Researcher: Which surface of bacterial large ribosomal subunit protein uL13 does this nanobody cover?

Modeller: A patch of strands and neighbouring helices, where exposed hydrophobic side chains lie among arginines and lysines. All structures and binding changes here are computed predictions, not experimental observations.

Researcher: The target sequence is: MKTAVQRKVEVIDAADAPLGRLASRAAVLLIGKHKANYAPNADAGDFVHIKNAAKIKLTGKKRQQKVYKWYTGYQGGLRTEPLKSVIAKSPAEVIKKAVKNMLPKNTFQTPRLRRLRITD

The starting nanobody is: QVQLQESGGGLVQPGGSLRLSCAASGSSIRLYDMGWYRQDPGKGRELVALIMDEGSPHYAGSVKGRFTISRDNAKNTVYLEMSSLKPEDTAVYYCNAVKFLTDYGKEEFWGQGTQVTVSS

A model of the two together, with the target as the first chain:
Amino acid sequence: MKTAVQRKVEVIDAADAPLGRLASRAAVLLIGKHKANYAPNADAGDFVHIKNAAKIKLTGKKRQQKVYKWYTGYQGGLRTEPLKSVIAKSPAEVIKKAVKNMLPKNTFQTPRLRRLRITD
Amino acid sequence: QVQLQESGGGLVQPGGSLRLSCAASGSSIRLYDMGWYRQDPGKGRELVALIMDEGSPHYAGSVKGRFTISRDNAKNTVYLEMSSLKPEDTAVYYCNAVKFLTDYGKEEFWGQGTQVTVSS
């Protein structure tokens, strides 16, 4: 039986960090592209802890005007909310969605998101 | 709906040891990833250690080699064995439980915290 993958816990400080840069860095670490032994057919990514999520920085006027969309599961249940309002209520959900959007959509996406931990 | 109660905190000298316990009630922790976080006044919570539902442990670099996380699903309890304690380990320690749902959601619960003070 082969030895289990060794995964580190990587820490990213979200304070005053632009959302796109933060999410891109987290995605690299979750995928494992920073490792010398990276292979696209193996999931050797790390755990990522993003701290100070409430202190994340919105940049650009278009980003500040964006709406956050989600589906409630009911027919006709699409909802929208301004991004700045969602950040005030749940910075973790905004960061998680940004990270998810930067991960490849394959069988590794769910395990990678499971290794993402976000605190205020 | 899991309720978490930490215990075992206290005052200890540098180099000393403590054992934190997190007793869960309401539901079994068997399907949850469990974790310990810590928080200084005025700062965000910092990940200390995780133990996955299948039992694999993971540690922040600052505590690796000094702290050991474990779980006892039969007793519905998670432990943090802390040794070689340093003044910088002084914080309120919080127990965390996370179960990831299909799609994008999760169930997450926090304890109320236990104070650990490392002072000469």

Numbering runs sequentially along each chain, without an antibody scheme. How do the two fit together?

Modeller: The binder's framework residues Y37, L47 and W110 lie against the target's strands, around V9, H49 and T119. In CDR2, L50, M52 and H58 surround target F47. Binder D33 and D53 form salt bridges with target R114, and D33 also with R117. In CDR3, F100 rests on those arginines, while Y104 reaches target K96 and K100. This design is our initial running best.

Researcher: What does M52Y-style aromatic substitution do alongside CDR3 changes, in the mutant M52→Y/F100→N/Y104→W?

Modeller: It is predicted to bind far more weakly. The old side chains lay against target F47, R114, R117, K96 and K100, but the mutant has no reliable placement. Larger rings may crowd the interface, or asparagine may cover the arginines poorly; the causes can't be separated.

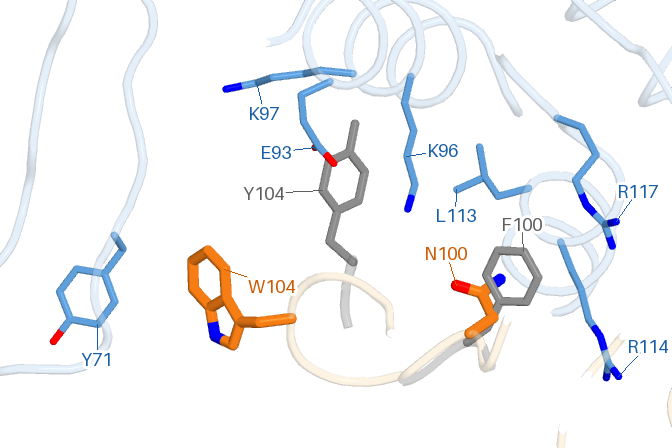
Y104→W and F100→N near target K96, R114 and R117, with old side chains gray, new ones orange and target residues blue. The close-ups each come from a single predicted structure, whose polar contacts are dashed; the description keeps to bonds found in a majority of the models.

Researcher: And D33→Y/H58→N/Y59→R, across CDR1 and CDR2?

Modeller: Predicted affinity is much lower, and the binding geometry is uncertain. Tyrosine cannot make D33's salt bridges, and Y59, which grazed target V9, becomes a cation facing an already basic protein. Either could hurt, as could replacing the histidine on target F47.

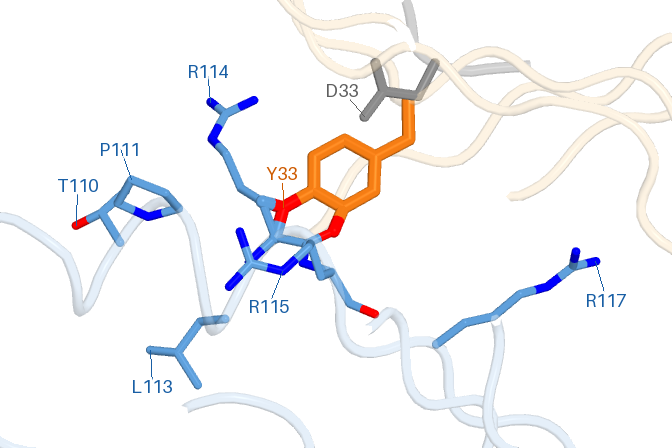
D33→Y with target R114 and R117.

Researcher: What about F100→W alone, in CDR3?

Modeller: That is predicted to boost binding, and it becomes the running best. Phenylalanine lay against target R114 and R117; tryptophan keeps only R114, which loses its salt bridges to binder D33 and D53. A broader ring may stack better on arginine, but the contacts alone don't explain the gain.

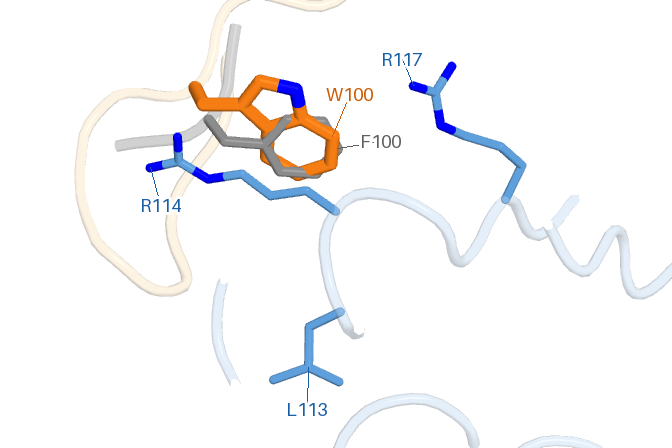
F100→W with target L113, R114 and R117.

Researcher: With W100 in place, what does L50→D do in CDR2?

Modeller: It is expected to reduce affinity sharply. Leucine sat against target F47 and R117, whereas the mutant finds no dependable fit. Despite the nearby arginine, burying a carboxylate beside a phenyl ring is probably costly.

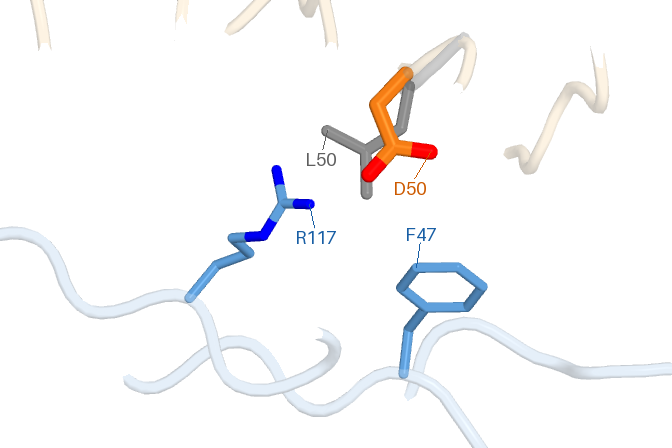
L50→D with target F47 and R117.

Researcher: How does H58→W fare in the same loop?

Modeller: Predicted affinity is far lower. Histidine rested on target F47, and with tryptophan the complex is poorly defined. This edge of the site may lack room for so large a ring.

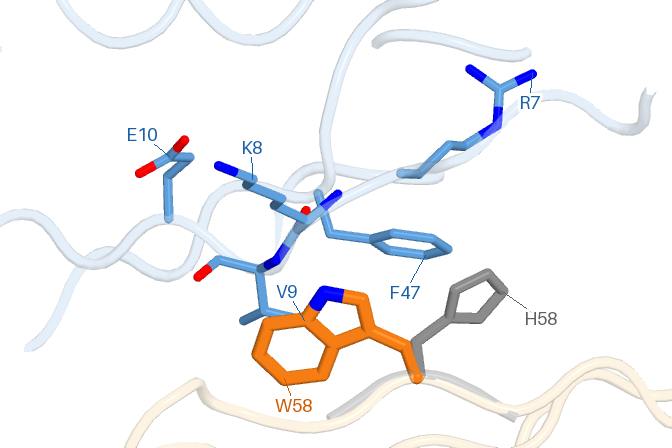
H58→W with target R7, K8, V9 and F47.

Researcher: Back in CDR3, what of D103→L?

Modeller: The mutation is predicted to diminish binding greatly. Aspartate only brushed target T110, yet leucine leaves no trustworthy arrangement. So light a contact explains little; the lost negative charge may matter against this basic surface.

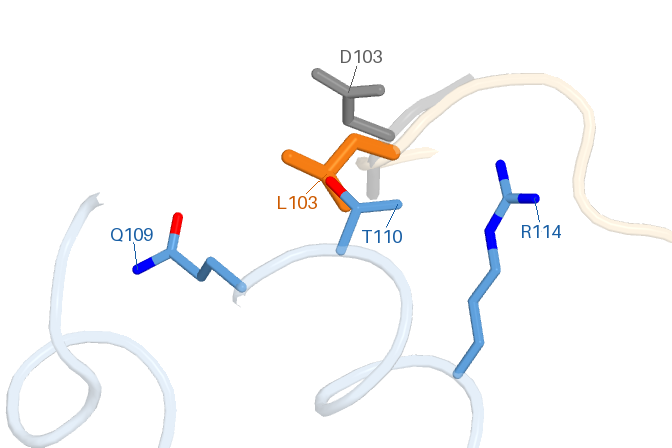
D103→L with target Q109, T110 and R114.

Researcher: And D103→N, which keeps the shape?

Modeller: This too is predicted to bind much more weakly. Asparagine has no lasting contact with the target, and binder Y104 loses a hydrogen bond to target Q109, although binder D33 and D53 regain their salt bridges with R114. Both replacements remove the charge, which suggests that the loop depends on it.

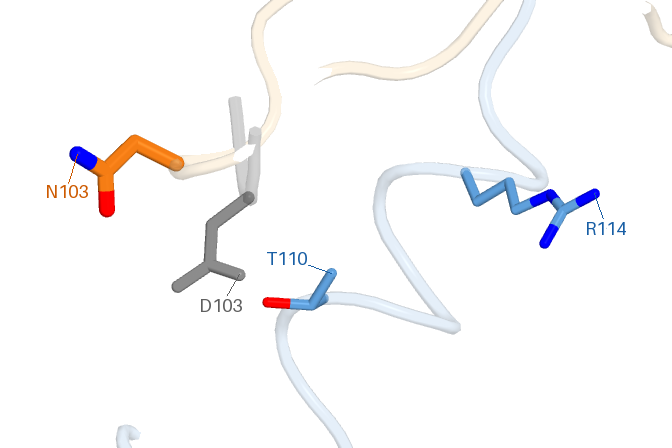
D103→N with target T110 and R114.

Researcher: What happens with D33→Y/W100→K/G105→Q?

Modeller: Predicted affinity is much lower, with no clear docking position. The mutant gives up D33's salt bridge to target R117, the ring on R114, and a flexible glycine near K96. It also becomes more positive, though no single mutation can be blamed.

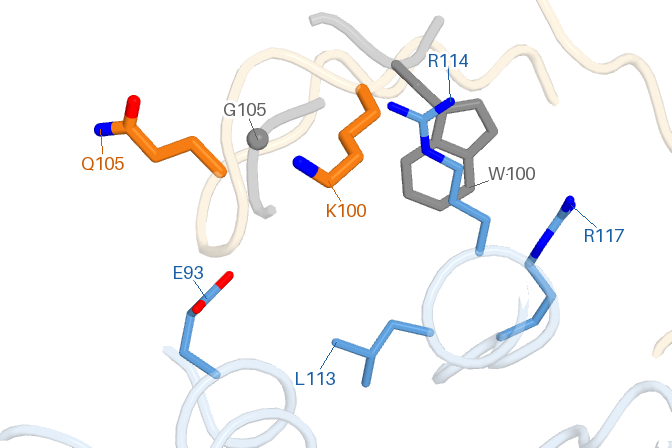
W100→K and G105→Q with target E93, R114 and R117.

Researcher: And D33→S/L50→I/W100→Y?

Modeller: Together they are expected to reduce affinity greatly, and the placement is again unreliable. Serine cannot form a salt bridge with target R117, isoleucine reshapes the surface offered to F47, and tyrosine offers R114 a smaller ring. Losing the acid is a plausible cause, but it isn't isolated.

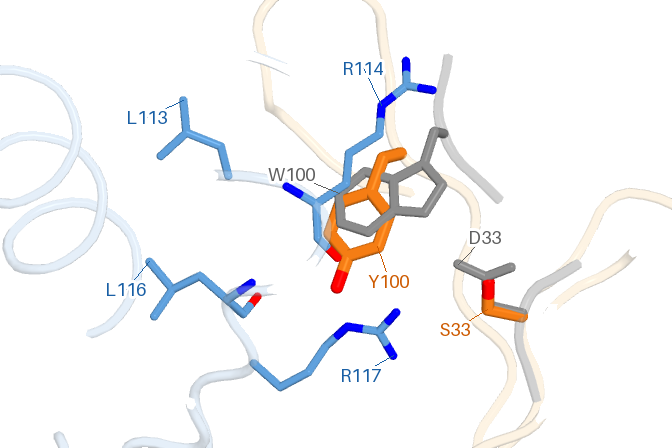
W100→Y and D33→S with target R114 and R117.

Researcher: Is L50→N any different from the aspartate there?

Modeller: No, it is also predicted to bind far more weakly, with no settled fit to replace leucine's contacts with target F47 and R117. Since a neutral amide fares like the acid, polarity beside F47 seems the likelier problem.

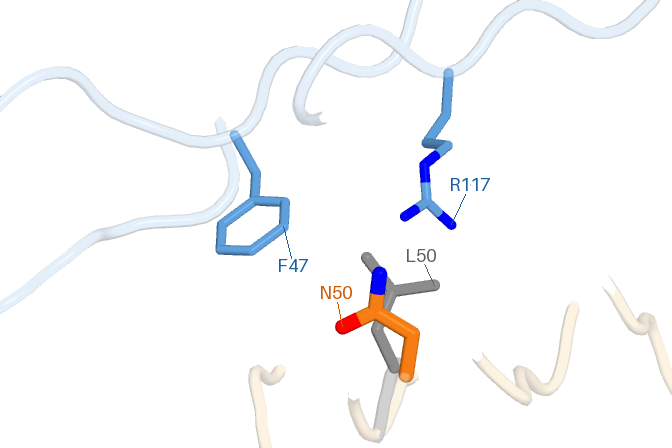
L50→N with target F47 and R117.

Researcher: What about M52→I, nearby in CDR2?

Modeller: It is predicted to diminish binding substantially. Both side chains lie against target F47, so the contacts don't explain it. Perhaps flexible methionine adapts to the ring better than branched isoleucine.

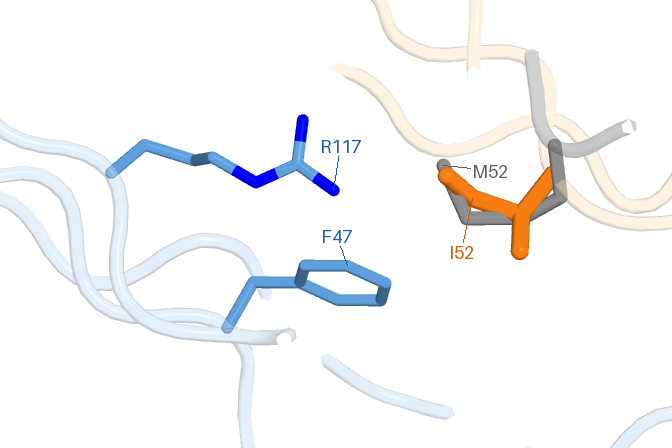
M52→I with target F47 and R117.

Researcher: How does L50→P/H58→T/W100→R do?

Modeller: Predicted affinity is higher, and the running best now carries all three, with R100 replacing the tryptophan. The nanobody shifts on the target. Proline keeps target F47 but leaves R117, threonine reaches R7 and K8 as well as F47, and arginine still lies against R114. Binder M52 also meets R114, and D33 moves its salt bridge there from R117. Binder R45 loses a backbone hydrogen bond to target T119, and Y104 leaves K100. Compact residues may let CDR2 seat better, but the credit belongs to the set.

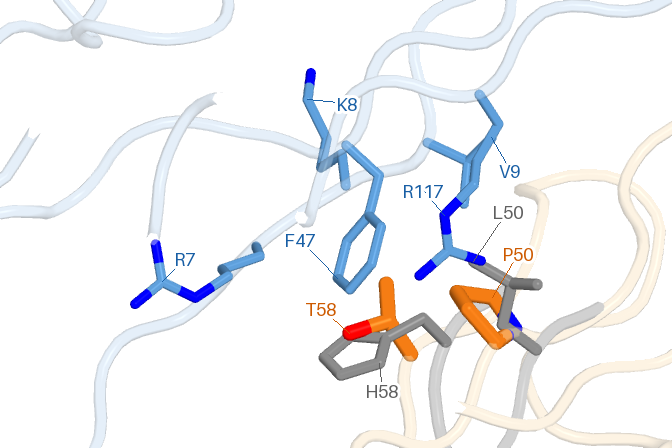
H58→T and L50→P with target R7, K8, F47 and R117.

Researcher: From there, what does D33→W/R100→E/Y104→V give?

Modeller: A mutant predicted to bind much more weakly, in a shifted position. Tryptophan merely skims target R114 and R117, where aspartate had a salt bridge to R114. Glutamate leaves R114 to pair with target K96, valine meets W70, and binder D103 pairs with target K100. These new contacts apparently cannot make up for the lost hold on R114.

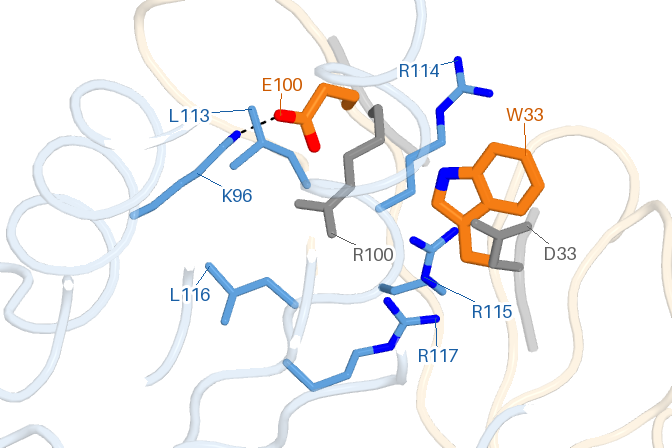
R100→E and D33→W with target K96, R114 and R117.

Researcher: And T58→H/R100→E/Y104→F?

Modeller: Predicted affinity is essentially unchanged, so the running best stays. Histidine keeps target R7 and F47 but loses K8, and binder P50 gains V9. Glutamate stays against R114 and forms a salt bridge with K96, while phenylalanine just grazes E93. E100 is tolerable in this company, which casts suspicion on the previous mutant's other changes, especially at D33.

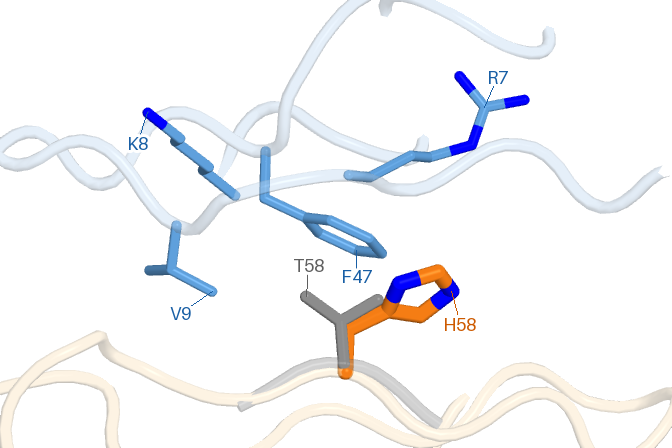
T58→H with target R7, K8, V9 and F47.

Researcher: What is the result of P50→A/Y59→F/Y104→V?

Modeller: It is expected to reduce affinity. Alanine still meets target F47, phenylalanine brushes V9 as tyrosine did, and neither residue at binder position 104 holds a stable contact. The contacts give no explanation, though alanine offers less surface and rigidity than proline.

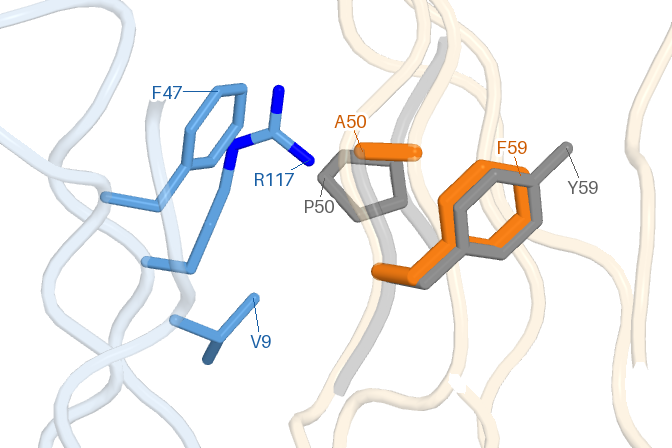
P50→A and Y59→F with target V9, F47 and R117.

Researcher: And D53→E/R100→Q/G105→Y?

Modeller: It is predicted to bind about as tightly as the running best, and isn't kept. Either acid only skims target R114. Glutamine trades contact with R114 for a hydrogen bond to K96, and tyrosine loses glycine's faint touch on E93 and K96. These small changes may offset one another.

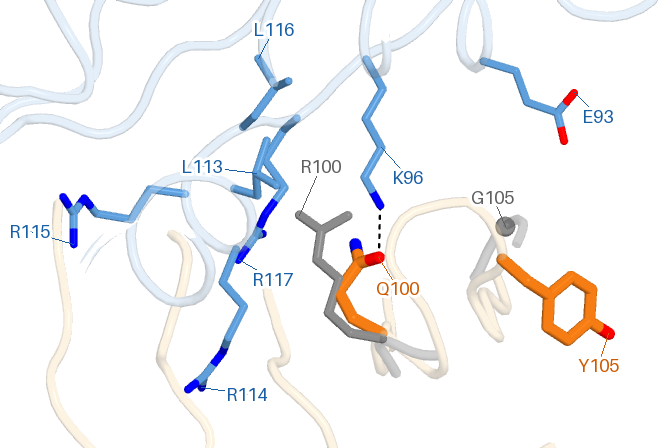
R100→Q and G105→Y with target E93, K96 and R114.

Researcher: What about V98→L/Y104→D/K106→D, all in CDR3?

Modeller: The combination is expected to enhance affinity, and it becomes the running best. None of the old residues held a stable contact. Now leucine lies against target R117 and D106 forms a salt bridge with K96, while D104 remains unengaged. Binder R100 gains target K96 and L113, and the backbone of binder L101 hydrogen-bonds to K96. A more acidic loop plausibly suits these basic helices, though no mutation is isolated.

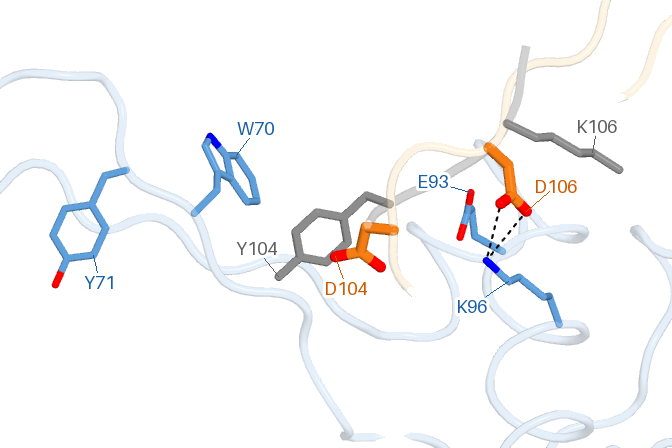
Y104→D and K106→D with target Y71, E93 and K96.

Researcher: What does D53→L do in that background?

Modeller: Predicted affinity is about the same, so aspartate stays. Its salt bridge with target R114 gives way to leucine resting against the same residue. Nonpolar contact with the long arginine side chain may compensate for the charge pair.

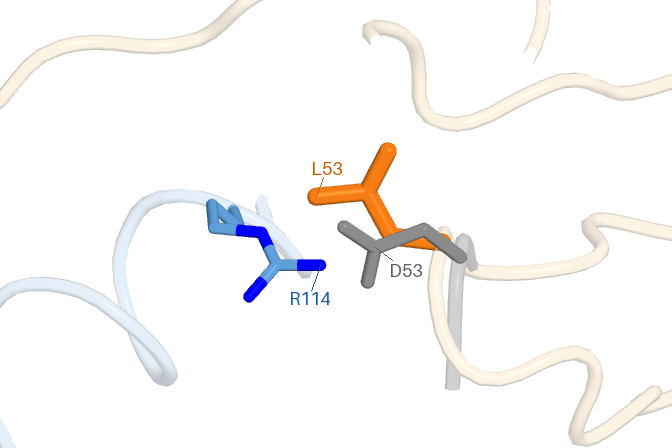
D53→L with target R114.

Researcher: Which design is best overall?

Modeller: The one carrying L50→P/H58→T/V98→L/F100→R/Y104→D/K106→D. It is predicted to bind far more tightly than the start, with a confidently modelled interface.

Its sequence is: QVQLQESGGGLVQPGGSLRLSCAASGSSIRLYDMGWYRQDPGKGRELVAPIMDEGSPTYAGSVKGRFTISRDNAKNTVYLEMSSLKPEDTAVYYCNALKRLTDDGDEEFWGQGTQVTVSS

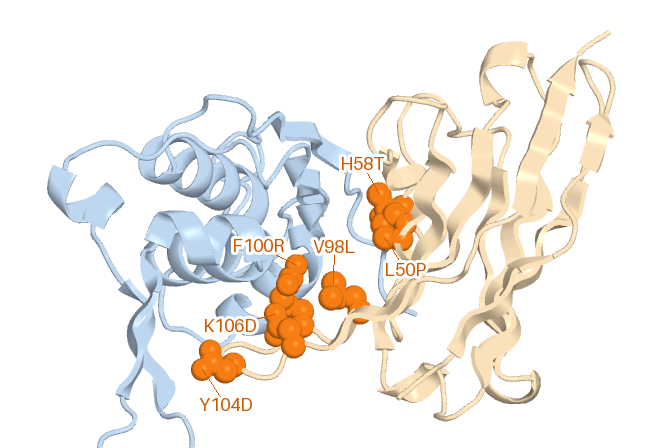
The whole final complex, with the target pale blue, the binder pale orange and side chains that differ from the start as orange spheres.

Researcher: So what does this target want from a binder?

Modeller: The predictions favor nonpolar cover for the strands and acids facing the helices. Binder Y37, L47 and W110 cover target V9, H49 and T119, and L98 meets R117. Around target F47, they favor nonpolar proline at binder position 50, flexible methionine at 52, and modestly sized threonine or histidine at 58.

On the helices, binder D33 pairs with target R114, D103 with K100 and D106 with K96. Binder R100 lies across target K96, L113 and R114 and hydrogen-bonds to the target's backbone, while T102 contacts K100, T110 and L113. Binder positions 53 and 100 appear to accept varied chemistry.

The predictions argue against aspartate or asparagine at 50, isoleucine at 52, tryptophan at 58, and removing the charge at 103. Keeping D33 also looks prudent: every mutant lacking it has much lower predicted affinity, although each carries other mutations too.